# Designing a minibinder against an ABC transporter ATP-binding protein

A phenylalanine on a target loop lies in the middle of this site, with leucines and charged side chains spread around it. The target is the ATP-binding protein of an oligopeptide ABC transporter from Methanomicrobia, possibly just one domain of it.

Target sequence: MFSMSLRAASISKIYGAGLLGPGKCIFREISLEISPGKTFGLMGPSGEGKSTLGRVVAGLEKPTKGTIYYKGSPLTGMKKTEYTAFRSKVQIMFQDPTDAFNPGKKMGHSVSEVLALLRVPKVKYAPKIEELLIITGLPEEVLSRYPSQLSGGQLQRLALGRLLLLDPEYIILDEPTSALDVSVQAQILHMLKKVQAERKIGYLLISHDEAVIRFMSDSYGELEKGHLKIIG

Starting 74-residue minibinder: MTAKEQLVELFKEALKDRFGGLDLESSFLFVHYTLKQRYKDNKEAQKALKEIRKDFFAGDDSELKKELAEIYKQ

Structure prediction before any mutation:
Amino acid sequence: MFSMSLRAASISKIYGAGLLGPGKCIFREISLEISPGKTFGLMGPSGEGKSTLGRVVAGLEKPTKGTIYYKGSPLTGMKKTEYTAFRSKVQIMFQDPTDAFNPGKKMGHSVSEVLALLRVPKVKYAPKIEELLIITGLPEEVLSRYPSQLSGGQLQRLALGRLLLLDPEYIILDEPTSALDVSVQAQILHMLKKVQAERKIGYLLISHDEAVIRFMSDSYGELEKGHLKIIG
Amino acid sequence: MTAKEQLVELFKEALKDRFGGLDLESSFLFVHYTLKQRYKDNKEAQKALKEIRKDFFAGDDSELKKELAEIYKQ
Repeated sequence: MFSMSLRAASISKIYGAGLLGPGKCIFREISLEISPGKTFGLMGPSGEGKSTLGRVVAGLEKPTKGTIYYKGSPLTGMKKTEYTAFRSKVQIMFQDPTDAFNPGKKMGHSVSEVLALLRVPKVKYAPKIEELLIITGLPEEVLSRYPSQLSGGQLQRLALGRLLLLDPEYIILDEPTSALDVSVQAQILHMLKKVQAERKIGYLLISHDEAVIRFMSDSYGELEKGHLKIIG
Repeated sequence: MTAKEQLVELFKEALKDRFGGLDLESSFLFVHYTLKQRYKDNKEAQKALKEIRKDFFAGDDSELKKELAEIYKQ
């Protein structure tokens, strides 16, 4: 089982005192595991370190203590090629989707850059972009627009669609619907479930909304005062 | 040192080590997101991060983008 999971083993995160503020302990000795095709839900009060835990599991910040394992291999000491694979297969959806895009580029350009990075032959761009539009339920016209010309829901759909081009195995979902209207929220959550079922993607879902956690999660816990308690 | 200067140093450090295989813009966006969340309760830092993002995407001759690109290639 460990060889097929994304796992945090007794991780702690402490920010040291610095020029931009005092030190702070965010969480201590947390263990959790995300299996292919399954969702682990992380809930708890705002400001309790949930997003920090998500970033550490995604490898965007190092834990102060403990280890992140990707398919049984610790992130510490990974060779460059192993880490490159990890970076493509473990992705994060940002809470504010505008943070994920270059404001000076049209959406079609941003999508095509991922295809170029993946060395996809240009003759295959059109069918891959068409598949992205189908999965996200977006009209082709969004590709000619800048991020400022799109709604938050359209941006979140495009952020997911772009992420999916990397064929990820795990996605950390950092409050993926918190800034969206209820009807748009439901659409995004149903899209995430469908994508997970079709591609066997493991999710770490961070949300303050218990209804969202219960709808999406196979198991879940609460982060409170730096500690994780498994609830269900 | 201003908040902006301190944050630029954090970008430089982050770009040295953990984003091999990604292009500079993608790596910049990950670091920007990380710092935005880390310092979410620091208004001075939030203002500086907006300025850094604006400077980075200011166009082909952005001094910040050139400086970060040099570090990222190493």

Nothing here is measured: all structures and effects on binding are computed. Each variant is built on the baseline, the best design so far, and compared with it. Edited residues are the binder's, and the partners they touch are the target's.

## R53H + F57M

Problem: In helix 3, R53 hydrogen-bonds to the backbone of T98 and F101, while F57 rests on N102 and P103. Does R53H + F57M improve predicted binding?

Solution: No, it declines sharply. M57 keeps both partners, but H53 only touches P103, and binder K36 loses its salt bridge to target D96. Histidine is probably too short to reach the backbone.

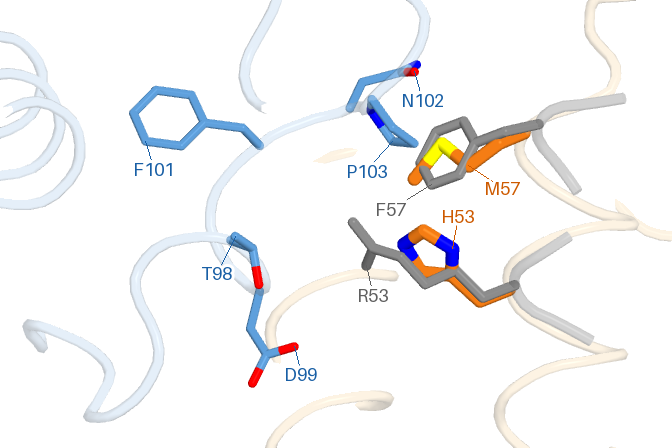
R53H + F57M near T98, F101, N102 and P103, with old side chains gray, new ones orange and target residues blue. In every panel, a dashed line is a polar contact in that particular model; a bond that most other predictions lack is treated as absent in the text.

## F19M + Y33R

Problem: Loop residue F19 touches L60 and R87. Y33, in helix 2, lies against R55, I92 and F94 and hydrogen-bonds to D174. How does F19M + Y33R change predicted affinity?

Solution: It falls steeply, and the binder has no reliable placement. Arginine may suit tyrosine's largely nonpolar surroundings poorly, though either edit could be responsible.

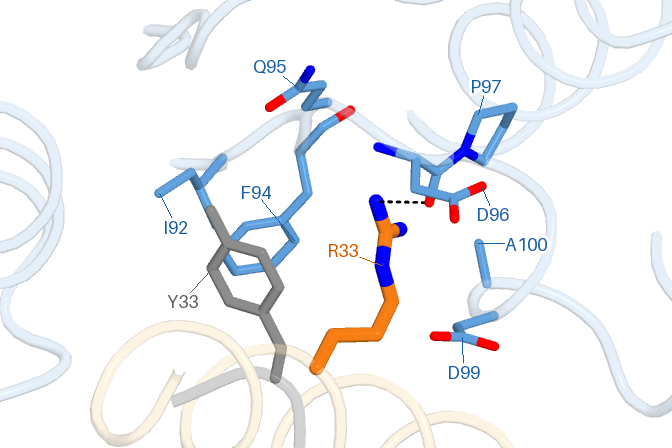
Y33R near target I92, F94 and D99.

## K36F + R53L

Problem: K36, in helix 2, forms salt bridges with D96 and D99, and R53 bonds to the target backbone. Does K36F + R53L impair predicted binding?

Solution: Yes, severely, leaving the pose uncertain. Neither new side chain can donate a hydrogen bond or offset an acid, which likely explains the loss.

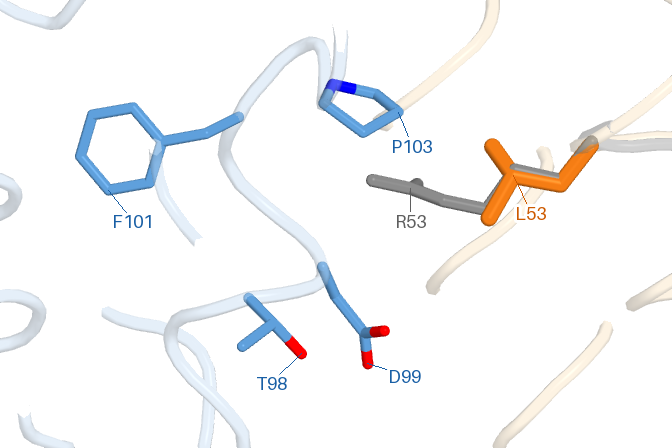
R53L, laid onto the earlier pose, near target T98 and F101.

## R18H + F30Y

Problem: Loop residue R18 grazes Y83, and F30, in helix 2, meets L60, I92 and F94. Is R18H + F30Y predicted to bind better?

Solution: No, it is on a par, so the baseline stays. H18 has no lasting contact. Y30 keeps L60 and F94, trades I92 for R87 and hydrogen-bonds to Q91, suggesting that this spot tolerates a polar group.

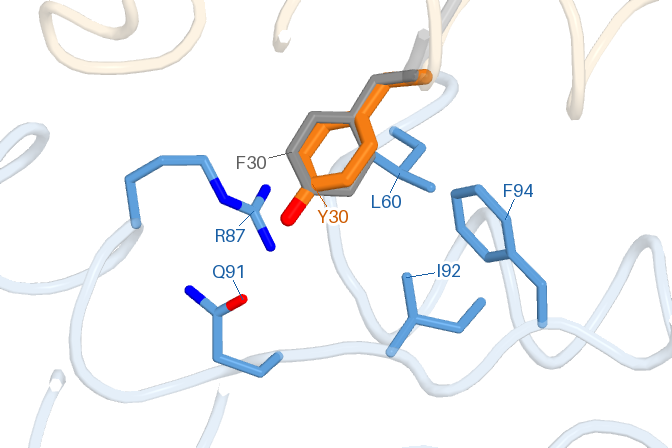
F30Y among target L60, R87, Q91 and F94.

## E25L + R53L

Problem: E25, in helix 2, hydrogen-bonds to N102 and pairs with K105, despite the like-charged E113 nearby. R53 bonds to the backbone of the same loop. What does E25L + R53L do to predicted affinity?

Solution: It drops greatly, and no dependable pose emerges. The leucines probably strip two polar anchors from that target loop.

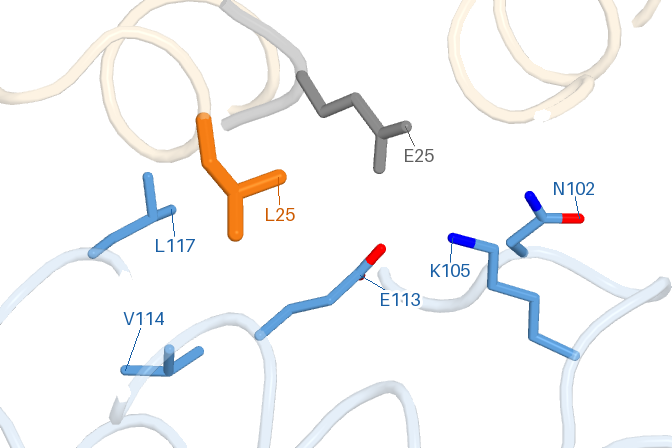
E25L near target N102, K105 and E113.

## L29K + R38L

Problem: In helix 2, L29 sits against F101 and R38 against Y15. Does L29K + R38L harm predicted binding?

Solution: Yes, badly, and the placement becomes unreliable. Lysine may bring an unwelcome charge to a nonpolar contact, while leucine lacks arginine's reach.

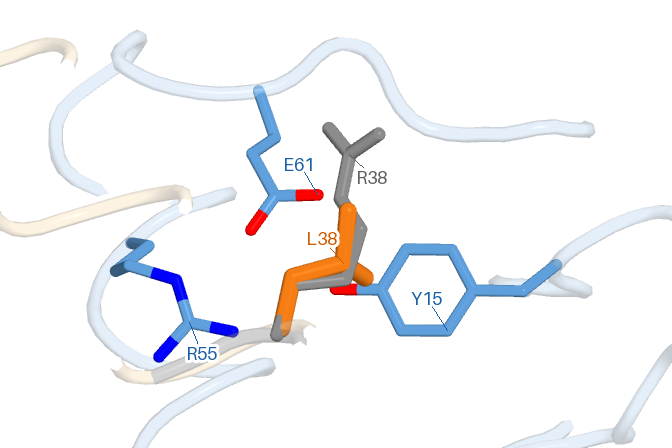
R38L, laid onto the earlier pose, near target Y15, R55 and E61.

## Y33L + N42F

Problem: Y33 spans R55, I92, F94 and D174, and loop residue N42 hydrogen-bonds to the backbone of L20. Does Y33L + N42F bind better in the model?

Solution: No, far worse, with no trustworthy pose. Both replacements remove a hydrogen-bonding group, a plausible cause.

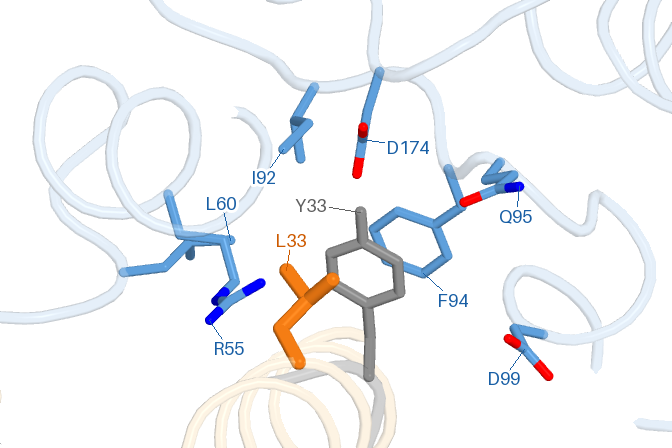
Y33L, laid onto the earlier pose, near target R55, F94 and D174.

## D17E + A45V

Problem: Neither D17 in helix 1 nor A45 in helix 3 touches the target consistently. How does D17E + A45V change expected affinity?

Solution: It rises, and this becomes the baseline. E17 forms a salt bridge with K62, V45 reaches L20, and binder L22 adds T84, S88 and L117. The larger side chains seem to close gaps at the rim.

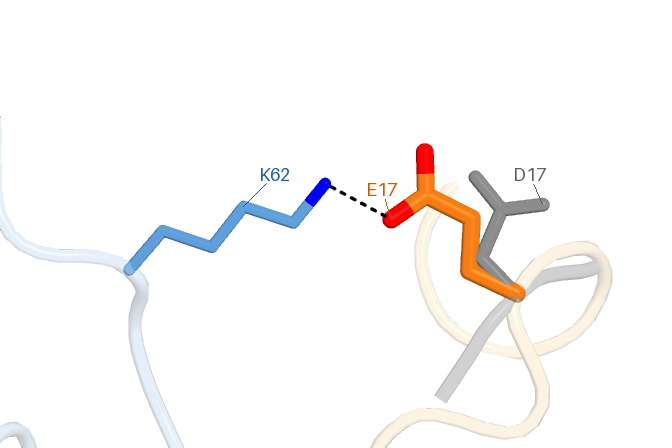
D17E beside target K62.

## E25Q + R38F

Problem: E25 engages N102 and K105, while R38 leans on Y15. Does E25Q + R38F weaken predicted binding?

Solution: Yes, greatly. F38 still meets Y15, but Q25 only brushes N102 and E113. Losing the K105 salt bridge may outweigh any relief from repulsion, although arginine's removal could also matter.

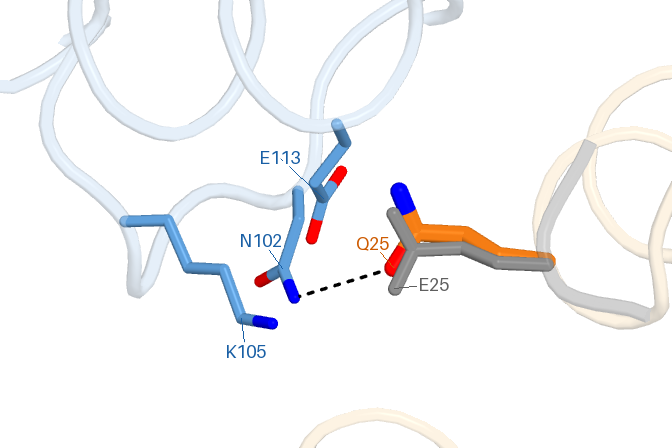
E25Q near target N102, K105 and E113.

## L7E + F57Y

Problem: L7, in helix 1, touches L20, and F57 covers N102 and P103. Does L7E + F57Y improve computed binding?

Solution: No, it declines heavily. Y57 retains its partners, whereas E7 loses steady contact. Glutamate is probably a poor match for the target's leucine.

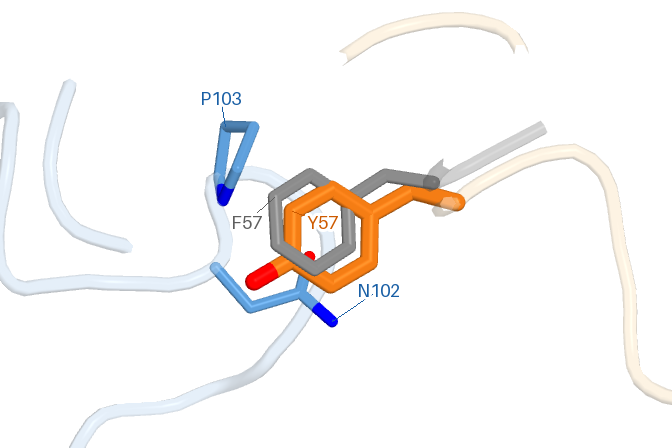
F57Y against target N102 and P103.

## F30L + Y33E

Problem: F30 and Y33 both contact I92 and F94, and Y33 also bonds to D174. How does F30L + Y33E affect predicted affinity?

Solution: It falls a long way. L30 keeps L60 and F94. E33 touches F94 but loses R55 and D174 and sits near the acidic D99, where repulsion is likely.

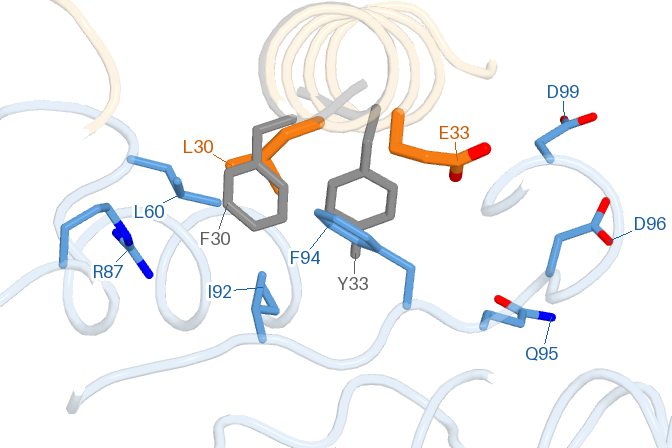
F30L + Y33E near target L60, F94 and D99.

## Q6G + G20E

Problem: Q6, in helix 1, lies on target L19 and L20. The backbone of loop residue G20 hydrogen-bonds to R87. Does Q6G + G20E impair modelled binding?

Solution: Yes, severely. G6 hardly reaches target L19, and E20 meets K80 instead of R87. Binder F19 and L22 also lose contacts, suggesting that the loop shifts without its flexible glycine.

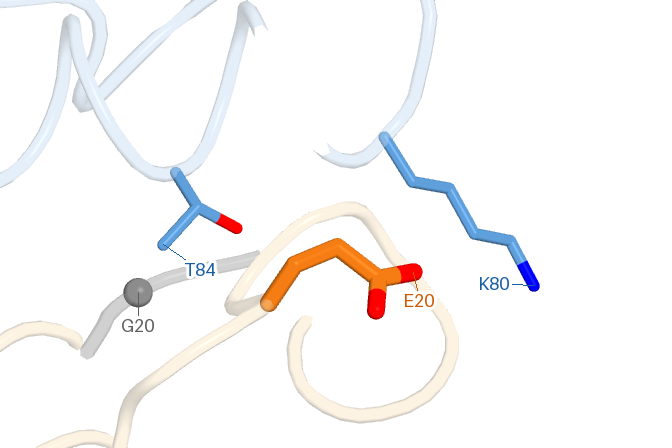
G20E near target K80 and T84, with the old binder laid onto the new pose.

## L22F + F30L

Problem: Loop residue L22 nestles among T84, R87, S88 and L117, while F30 touches L60, I92 and F94. Does L22F + F30L improve predicted binding?

Solution: No, it is about level, and the baseline stands. F22 switches to L166, and L30 gives up I92. Tolerance of F30L here points to Y33E as the likelier cause of the F30L + Y33E loss.

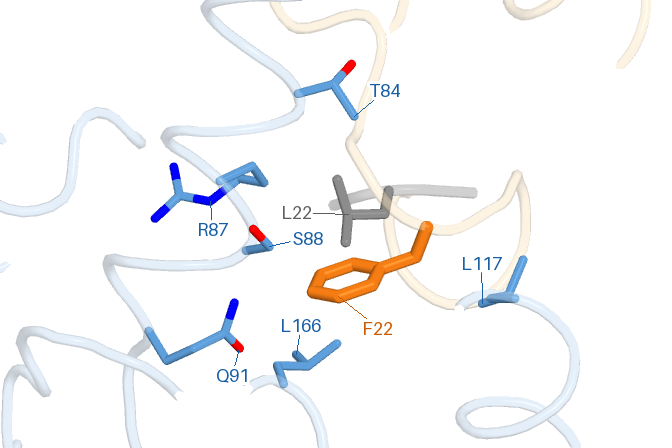
L22F near target R87, L117 and L166.

## F30N + Y39F

Problem: In helix 2, F30 contacts L60, I92 and F94, and Y39 contacts L20. How does F30N + Y39F change predicted affinity?

Solution: It goes up, and both edits are carried forward. N30 touches only L60, and F39 stays on L20. The contacts do not explain the gain, but position 30 evidently needs no ring.

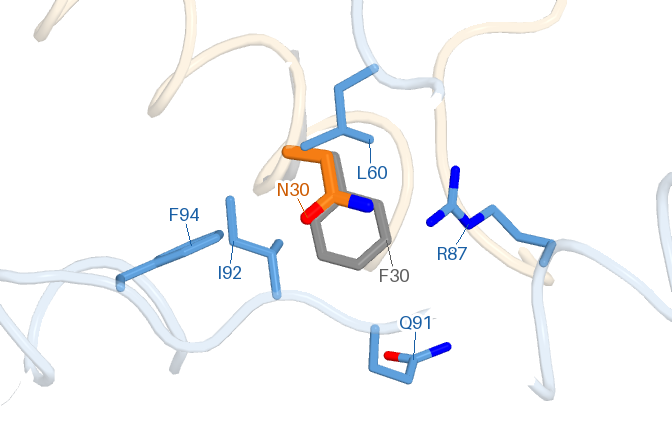
F30N near target L60, I92 and F94.

## F19I + G21E

Problem: In the binder's loop, F19 now lies along L60, E61 and K62, and G21 skims R87. Does F19I + G21E hurt predicted binding?

Solution: Yes, it is weaker. I19 merely grazes Y83, and E21 still only skims R87. Binder R18 loses its backbone bond to Y83 and L22 leaves R87, so either edit may distort the loop.

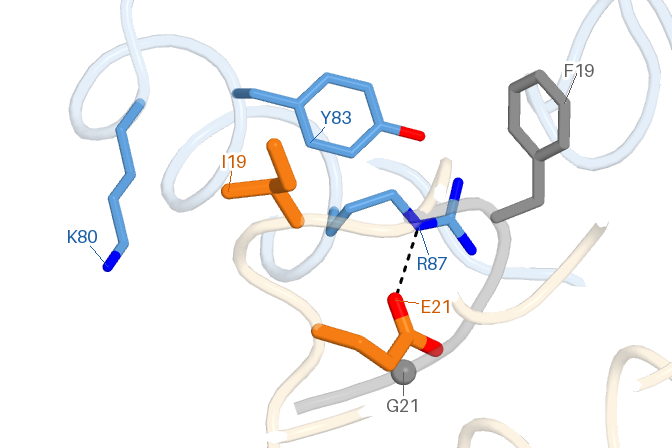
F19I + G21E near target Y83 and R87, with the old binder laid onto the new pose.

## T34V + D60E

Problem: T34, in helix 2, touches R55 and E61, while loop residue D60 has no stable partner. Is T34V + D60E expected to bind better?

Solution: No, about equally, so it is not kept. V34 holds both partners and adds L60, and binder E60 remains without one. Threonine's shape probably matters more than its hydroxyl.

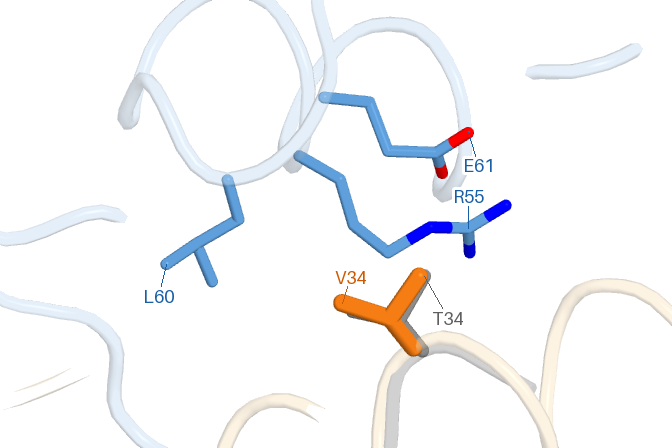
T34V among target R55, L60 and E61.

## Y33W + F39V

Problem: Y33 lies against R55 and F94 and bonds to D174, while F39 covers L20. What does Y33W + F39V do to computed affinity?

Solution: It lowers it. W33 keeps F94 but exchanges R55 and D174 for Q95 and D99, and V39 scarcely reaches L20. Tryptophan may be too bulky and valine too small.

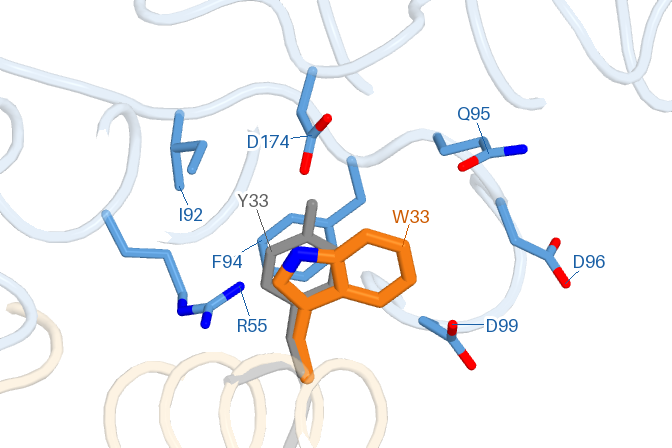
Y33W near target R55, F94, D99 and D174.

## L15F + F19L

Problem: L15, in helix 1, makes no regular target contact, and F19 touches L60, E61 and K62. Does L15F + F19L impair predicted binding?

Solution: No, it improves binding in the model and becomes the baseline. Binder L19 keeps L60 and E61, while F15 has no steady partner. The contacts leave the gain unexplained, and neither edit is tested alone.

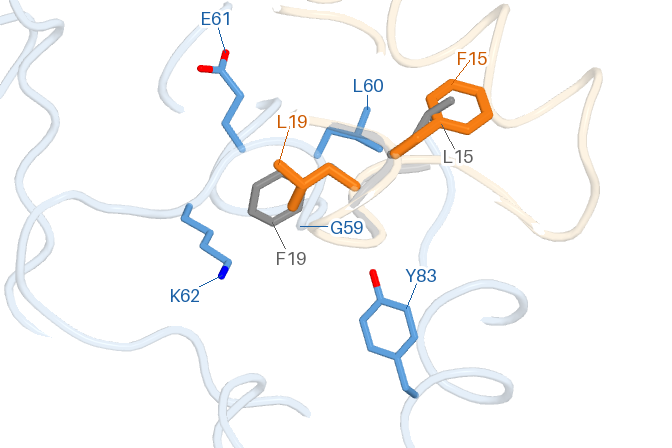
L15F + F19L, with target L60, E61 and K62.

## What this target wants

The best design carries L15F + D17E + F19L + F30N + Y39F + A45V. It is predicted to bind far better than the start, with a confidently modelled interface.

Final sequence: MTAKEQLVELFKEAFKERLGGLDLESSFLNVHYTLKQRFKDNKEVQKALKEIRKDFFAGDDSELKKELAEIYKQ

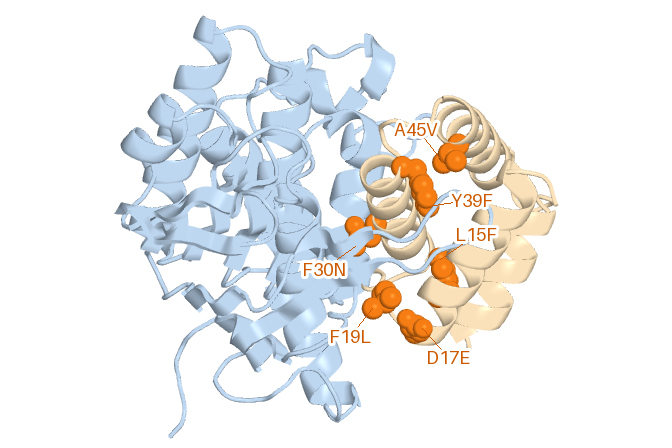
The final complex, target pale blue and binder pale orange, with side chains that differ from the start as orange spheres.

Because edits come in pairs, lessons about single positions are inferences. The predictions favor tyrosine at binder position 33, covering target R55 and F94 while bonding to D174. They also favor charged partners along the target loop from D96 to K105: E25 for K105, K36 for D96 and D99, and R53 for the backbone.

Elsewhere, they favor nonpolar binder side chains: L7 and F39 on target L20, L29 on F101, F57 on P103, and L19 on L60. Binder Q6, E17 and R38 line the rim, while positions 22, 30 and 34 accept some variation.

The predictions argue against replacing Y33, neutralizing the charged anchors, adding charge at binder positions 7 or 29, shrinking position 39, or putting glutamate in place of the loop glycines G20 and G21.